Mutations in a nanobody designed against SdpR

The target was the transcriptional repressor SdpR from Clostridia.

Target sequence: MDLMQVIKALADETRIRMINILRGGDLCVCELETILNINQSNASRHLVKLTNADILKFYKVAKYVYYKINQDALSEFPFLKDIIEKETAKLKMCLADNERLAKYRNSGLSCDDLKVGKSCFK

Starting nanobody, numbered sequentially along the chain: QLQLVESGGGLVQAGGSLRLSCTASGSTDWMGWFRQGPGKEREFVASISGSGGSTYYADSVKGRFTISRDNAKNTLYLQMNSLKSEDTAVYYCAARPSTATPDGKNHWGKGTRVTVSS

All structures and outcomes described here are computational predictions, and none was confirmed by experiment.

Step 1. Trp30Gln/Tyr56His reduced predicted binding relative to the starting design, which remained the reference. Binder Trp30 had rested against target Arg105, and binder Tyr56 against target Ala102. The variant could not be placed with confidence. Smaller, more polar side chains may cover this helix less well, although the two effects were not separated.

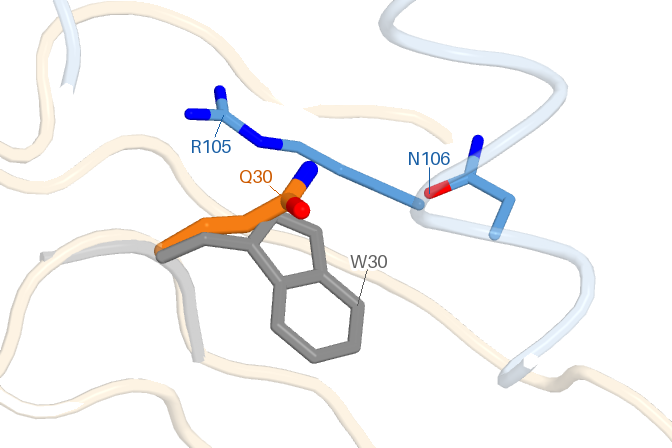
Trp30Gln, overlaid on the reference pose, with the old side chain in gray, the new one in orange and target Arg105 and Asn106 in blue. In every panel, a dashed line is a polar contact in that particular model; some don't hold up in repeat predictions, and the text doesn't count them.

Step 2. Trp30Glu/Ala100Trp was far inferior by the score. In the reference, binder Trp30 met target Arg105 and binder Ala100 met target Tyr59. Glutamate could in principle pair with the arginine, but no reliable complex emerged. The missing ring at position 30, the added bulk at 100, or both may have been responsible.

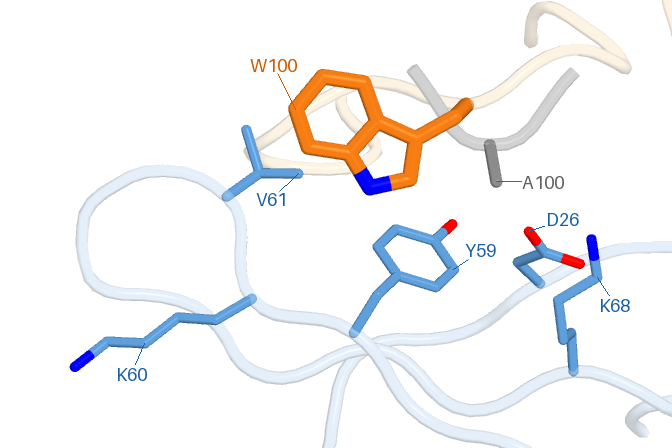
Ala100Trp, overlaid on the reference pose, with target Asp26, Tyr59, Lys60, Val61 and Lys68.

Step 3. Lys105Tyr/Asn106Tyr was expected to be a weaker binder. Binder Lys105 had lain against target Asp112, while binder Asn106 hydrogen-bonded to the backbone of target Gly108 and Leu109. The variant's placement was uncertain, perhaps because two large rings fitted poorly in place of these polar contacts.

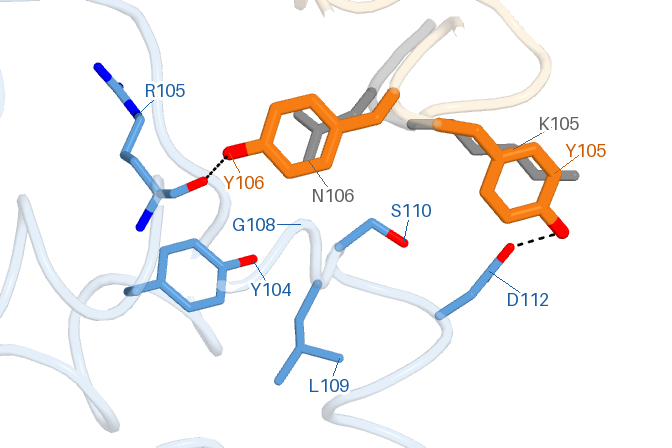
Lys105Tyr/Asn106Tyr with target Tyr104, Arg105, Gly108, Leu109, Ser110 and Asp112.

Step 4. Tyr56Gly sharply reduced predicted binding. It removed the ring that had covered target Ala102 and left no dependable binding geometry. This single mutation suggested that the tyrosine supplied important packing, though glycine may also have loosened the binder's backbone.

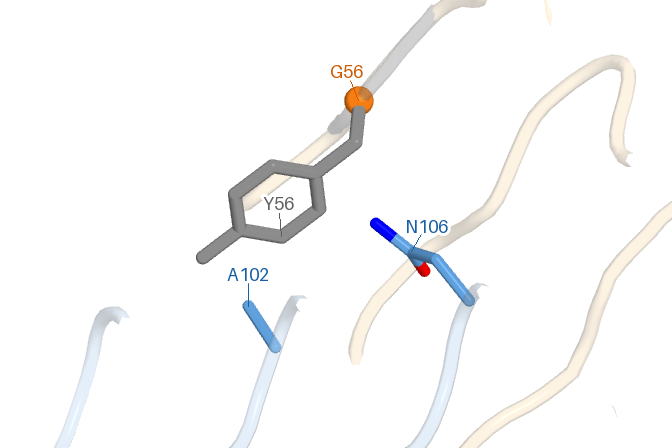
Tyr56Gly, overlaid on the reference pose, with target Ala102 and Asn106.

Step 5. With Asp29Leu/Ala100Gly, the modelled interface deteriorated. Binder Asp29 had only grazed target Gly24 and Gly25, and leucine made similarly faint contact with target Asp26 and Tyr59. Removing the methyl group at binder position 100 gave up most of the packing against target Tyr59, a loss the leucine apparently did not offset.

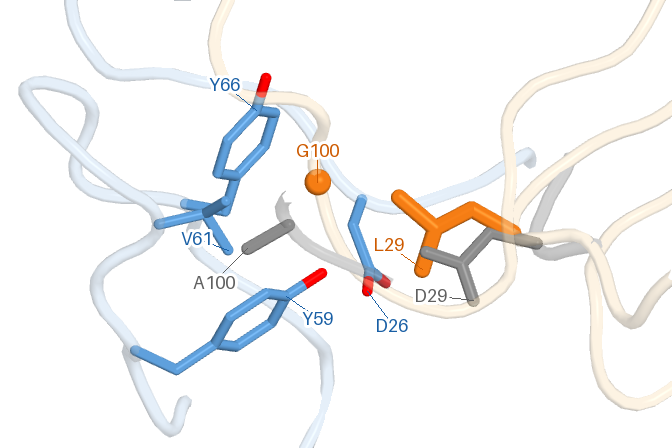
Asp29Leu/Ala100Gly with target Asp26, Tyr59, Val61 and Tyr66, the old binder overlaid on the new pose.

Step 6. Asp29Asn/Asp103Ser greatly improved predicted binding and became the reference. Both aspartates had made only marginal contact. Binder Asn29 now sat against target Asp26 and hydrogen-bonded to its backbone and side chain, while the backbone of binder Ser103 bonded to target Ser110. The binder shifted, so that its Phe34 reached target Arg105 and its Arg42 bonded to target Asn106, which binder Phe44 left. Removing negative charge near target Asp26 plausibly helped, but neither mutation was tested alone.

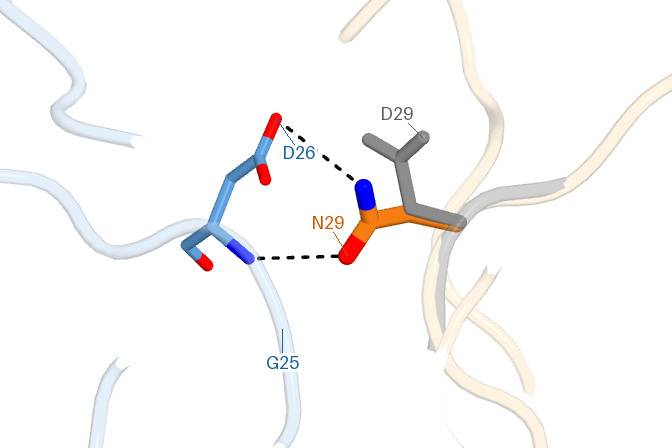
Asp29Asn with target Gly25 and Asp26, the old binder overlaid on the new pose.

Step 7. Lys105Tyr was expected to be a much weaker binder than the new reference. The lysine had contacted target Ser110, whereas the tyrosine settled against target Val61 and Tyr66. The binder moved, recovering several starting contacts but losing those between its Asn29 and target Asp26. The ring's new packing may have drawn it away from a better arrangement.

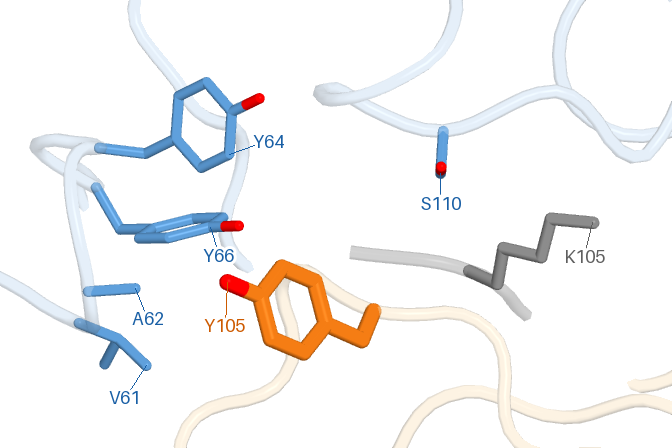
Lys105Tyr with target Val61, Ala62, Tyr64, Tyr66 and Ser110.

Step 8. Met31Ala/Pro102Gly caused the modelled interface to deteriorate markedly. Binder position 31 had no consistent target contact with either residue, and position 102 touched the region around target Val61 only lightly. Nevertheless, the pose changed and binder Asn29 lost its hold on target Asp26. The effect was probably indirect, through poorer internal packing or a more flexible loop.

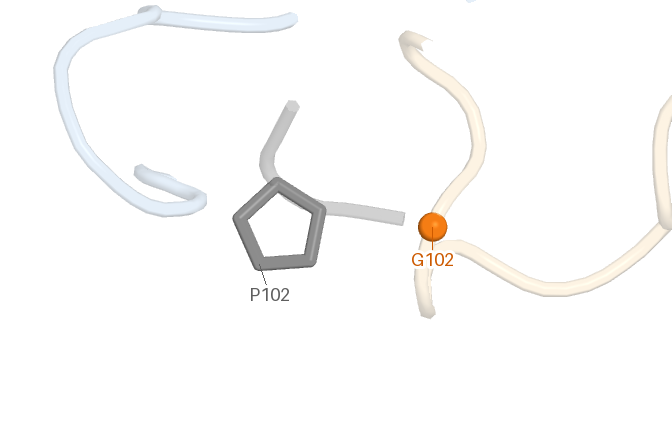
Pro102Gly, the old binder overlaid on the new pose, with no target residue near enough to draw.

Step 9. Trp30Val was far inferior by the score. With the indole removed from target Arg105, the complex could no longer be modelled confidently. A broad aromatic face can lie along an arginine side chain, and the short, branched valine was presumably unable to replace it despite being hydrophobic.

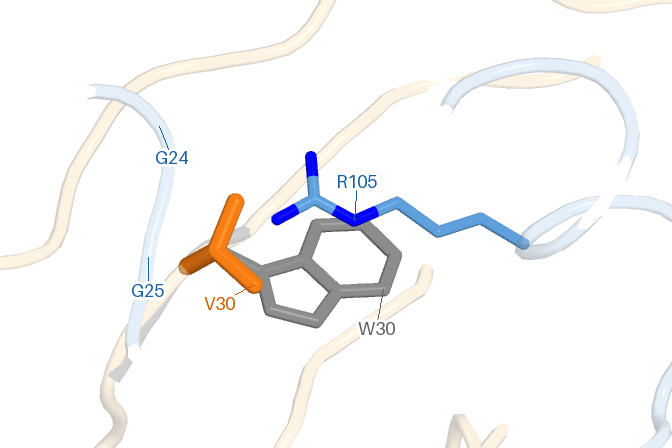
Trp30Val, overlaid on the reference pose, with target Gly24, Gly25 and Arg105.

Step 10. Asn29Gln/Ser54Lys reduced predicted binding. Binder Gln29 kept a bond to the backbone of target Asp26 and reached target Gly24, Gly25 and Arg105, but lost the Asp26 side chain. Binder Ser54 had rested on target Arg23, whereas lysine merely brushed target Glu99. The pose shifted, and binder Arg42 lost bonds to target Asn106. Either the longer amide or a positive charge near Arg23 could have contributed.

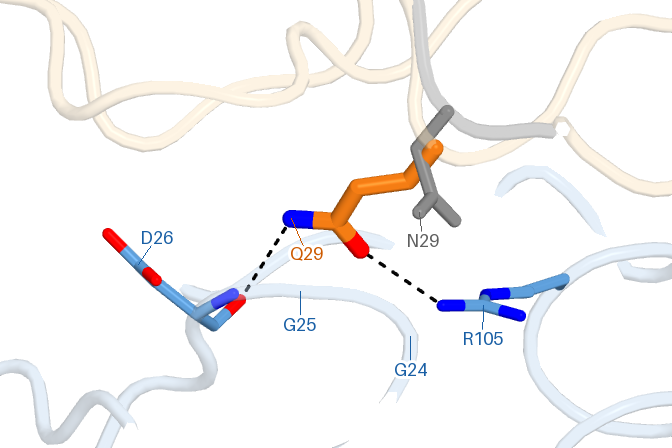
Asn29Gln with target Gly24, Gly25, Asp26 and Arg105, the old binder overlaid on the new pose.

Step 11. Ser49Thr was expected to give a much weaker binder. Both side chains lay against target Gly24, and the variant even gained hydrogen bonds from binder Tyr56 to target Arg23 and from binder Asn106 to the backbone of target Arg105. The contacts did not explain the result.

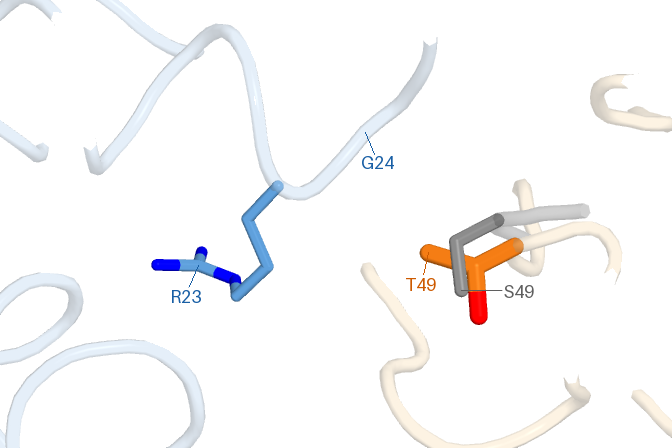
Ser49Thr with target Arg23 and Gly24.

Step 12. With Thr99Tyr/Asn106Tyr, predicted binding was greatly reduced. Binder position 99 had no lasting target contact before or after. Binder Tyr106 leaned on and hydrogen-bonded to target Arg105, which the asparagine had scarcely reached, and binder Ala100 and Thr101 gained contacts with target Tyr59 and Tyr66, respectively. However, binder Asn29 disengaged from target Asp26, which may have outweighed these gains.

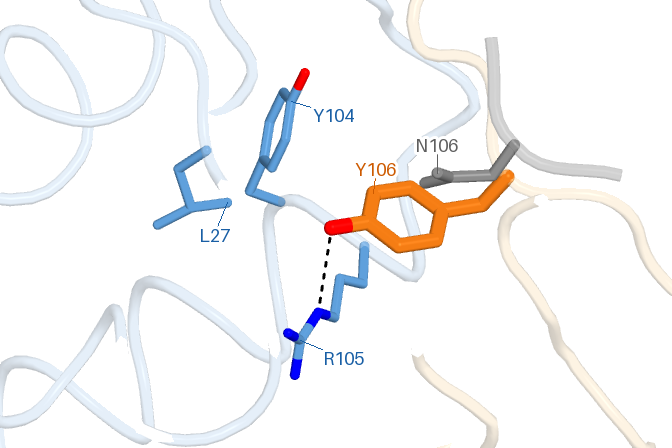
Asn106Tyr with target Leu27, Tyr104 and Arg105.

Step 13. Ser47Asp left predicted binding essentially unchanged and was not carried forward. A glancing contact with target Arg105 became a salt bridge. The cost of stripping water from the carboxylate may have cancelled the benefit of pairing the charges.

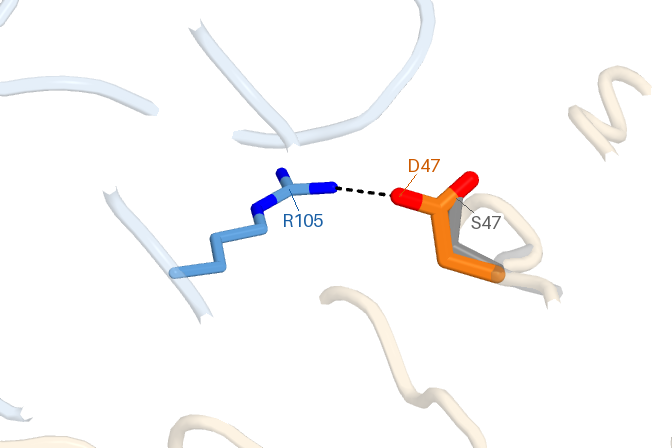
Ser47Asp with target Arg105.

Step 14. Asn106Asp was superior by the score and became the reference. The asparagine had just touched target Arg105, and the aspartate made no persistent target contact. Elsewhere, binder Ser54 gained a hydrogen bond to target Arg23. A small adjustment of the interface or longer-range attraction to Arg105 was possible, but no direct contact of the new residue accounted for the gain.

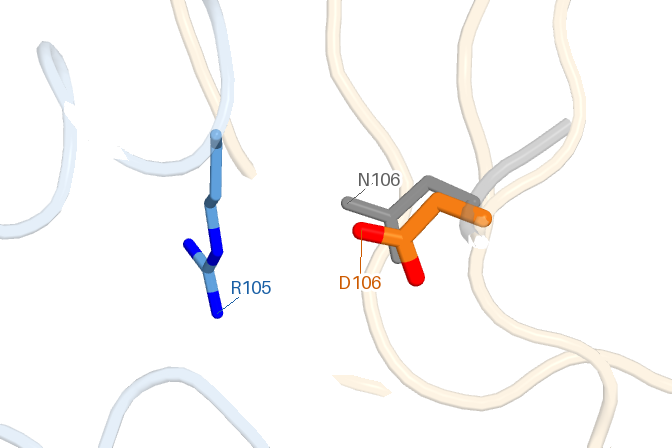
Asn106Asp with target Arg105.

Step 15. Asn29Ser/Pro102Asp strongly reduced predicted binding. The shorter Ser29 retained none of the binder asparagine's contacts with target Asp26. Binder Asp102, like the proline, only skimmed the target around Val61 and Asp112, and binder Ser54 switched its bond to the backbone of target Arg23. Loss of the Asp26 bonds was a likely cause, though replacing a rigid proline with a charged residue may also have mattered.

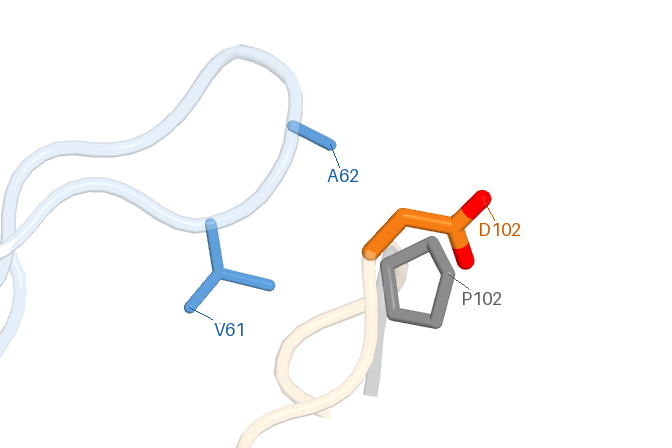
Pro102Asp with target Val61 and Ala62.

Step 16. After Trp30Ile/Ser103Tyr, the modelled interface deteriorated severely. Binder Ile30 still met target Arg105 and added packing and a backbone bond with target Gly24. At binder position 103, a backbone bond to target Asp112 gave way to packing. Binder Asn29 and Arg96 both lost their bonds to the backbone of target Asp26, and binder Phe34 left target Arg105 while the like-charged Arg96 approached it. These wider disruptions probably exceeded the local gains.

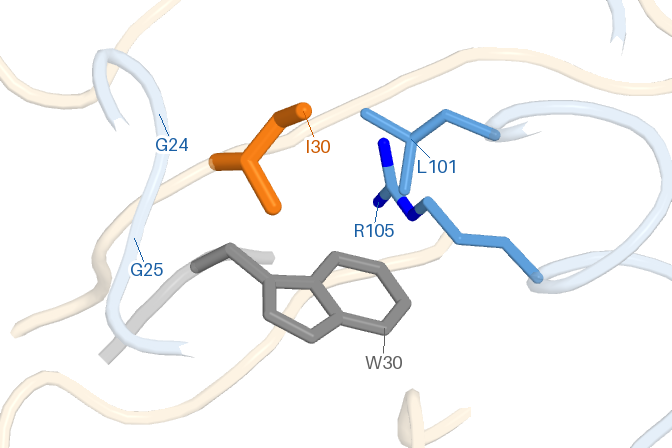
Trp30Ile with target Gly24, Gly25, Leu101 and Arg105.

The best design was Asp29Asn/Asp103Ser/Asn106Asp, obtained in step 14. Its interface was modelled with confidence, and it was expected to be a much stronger binder than the starting nanobody.

Final sequence: QLQLVESGGGLVQAGGSLRLSCTASGSTNWMGWFRQGPGKEREFVASISGSGGSTYYADSVKGRFTISRDNAKNTLYLQMNSLKSEDTAVYYCAARPSTATPSGKDHWGKGTRVTVSS

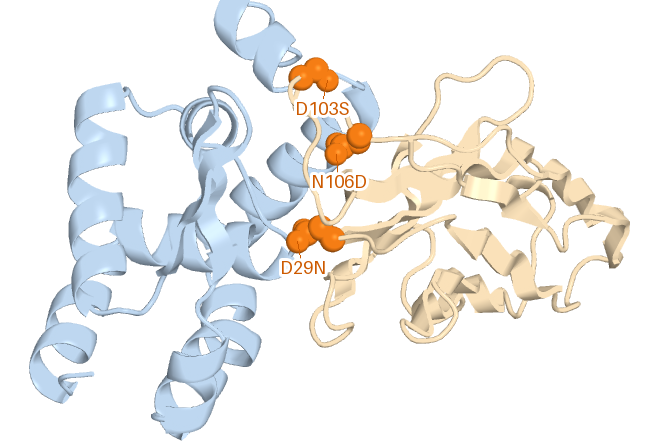
The final complex, with the target in pale blue, the binder in pale orange and the side chains changed by Asp29Asn/Asp103Ser/Asn106Asp as orange spheres.

The predictions favored a binder that engaged two main parts of SdpR. Around target residues 23 to 26, they favored closely fitted polar groups. A short neutral amide at binder position 29 bonded to target Asp26, while binder Arg96 held the same residue's backbone and paired with target Glu31. Small serines at binder positions 49 and 54 met target Gly24 and Arg23.

Along the target helix from Asn98 to Asn106, the predictions favored aromatic packing, most clearly by binder Trp30 on Arg105 and Tyr56, which ended on Asn98. Binder Phe34, Phe44, Trp108 and the hydrogen-bonding Arg42 completed this surface but were never varied. At the edge, binder Ala100 lay against target Val61 and Tyr66, and binder Ser103 formed a backbone bond with target Asp112. Aspartate was preferred at binder position 106 despite lacking a stable contact.

The predictions argued against shrinking binder Trp30 or Tyr56, placing threonine at 49 or placing tyrosine at 105. Paired mutations also cast doubt on replacing Pro102 and on tyrosine at 106. New contacts elsewhere never improved predicted binding when the bonds between binder Asn29 and target Asp26 were disturbed.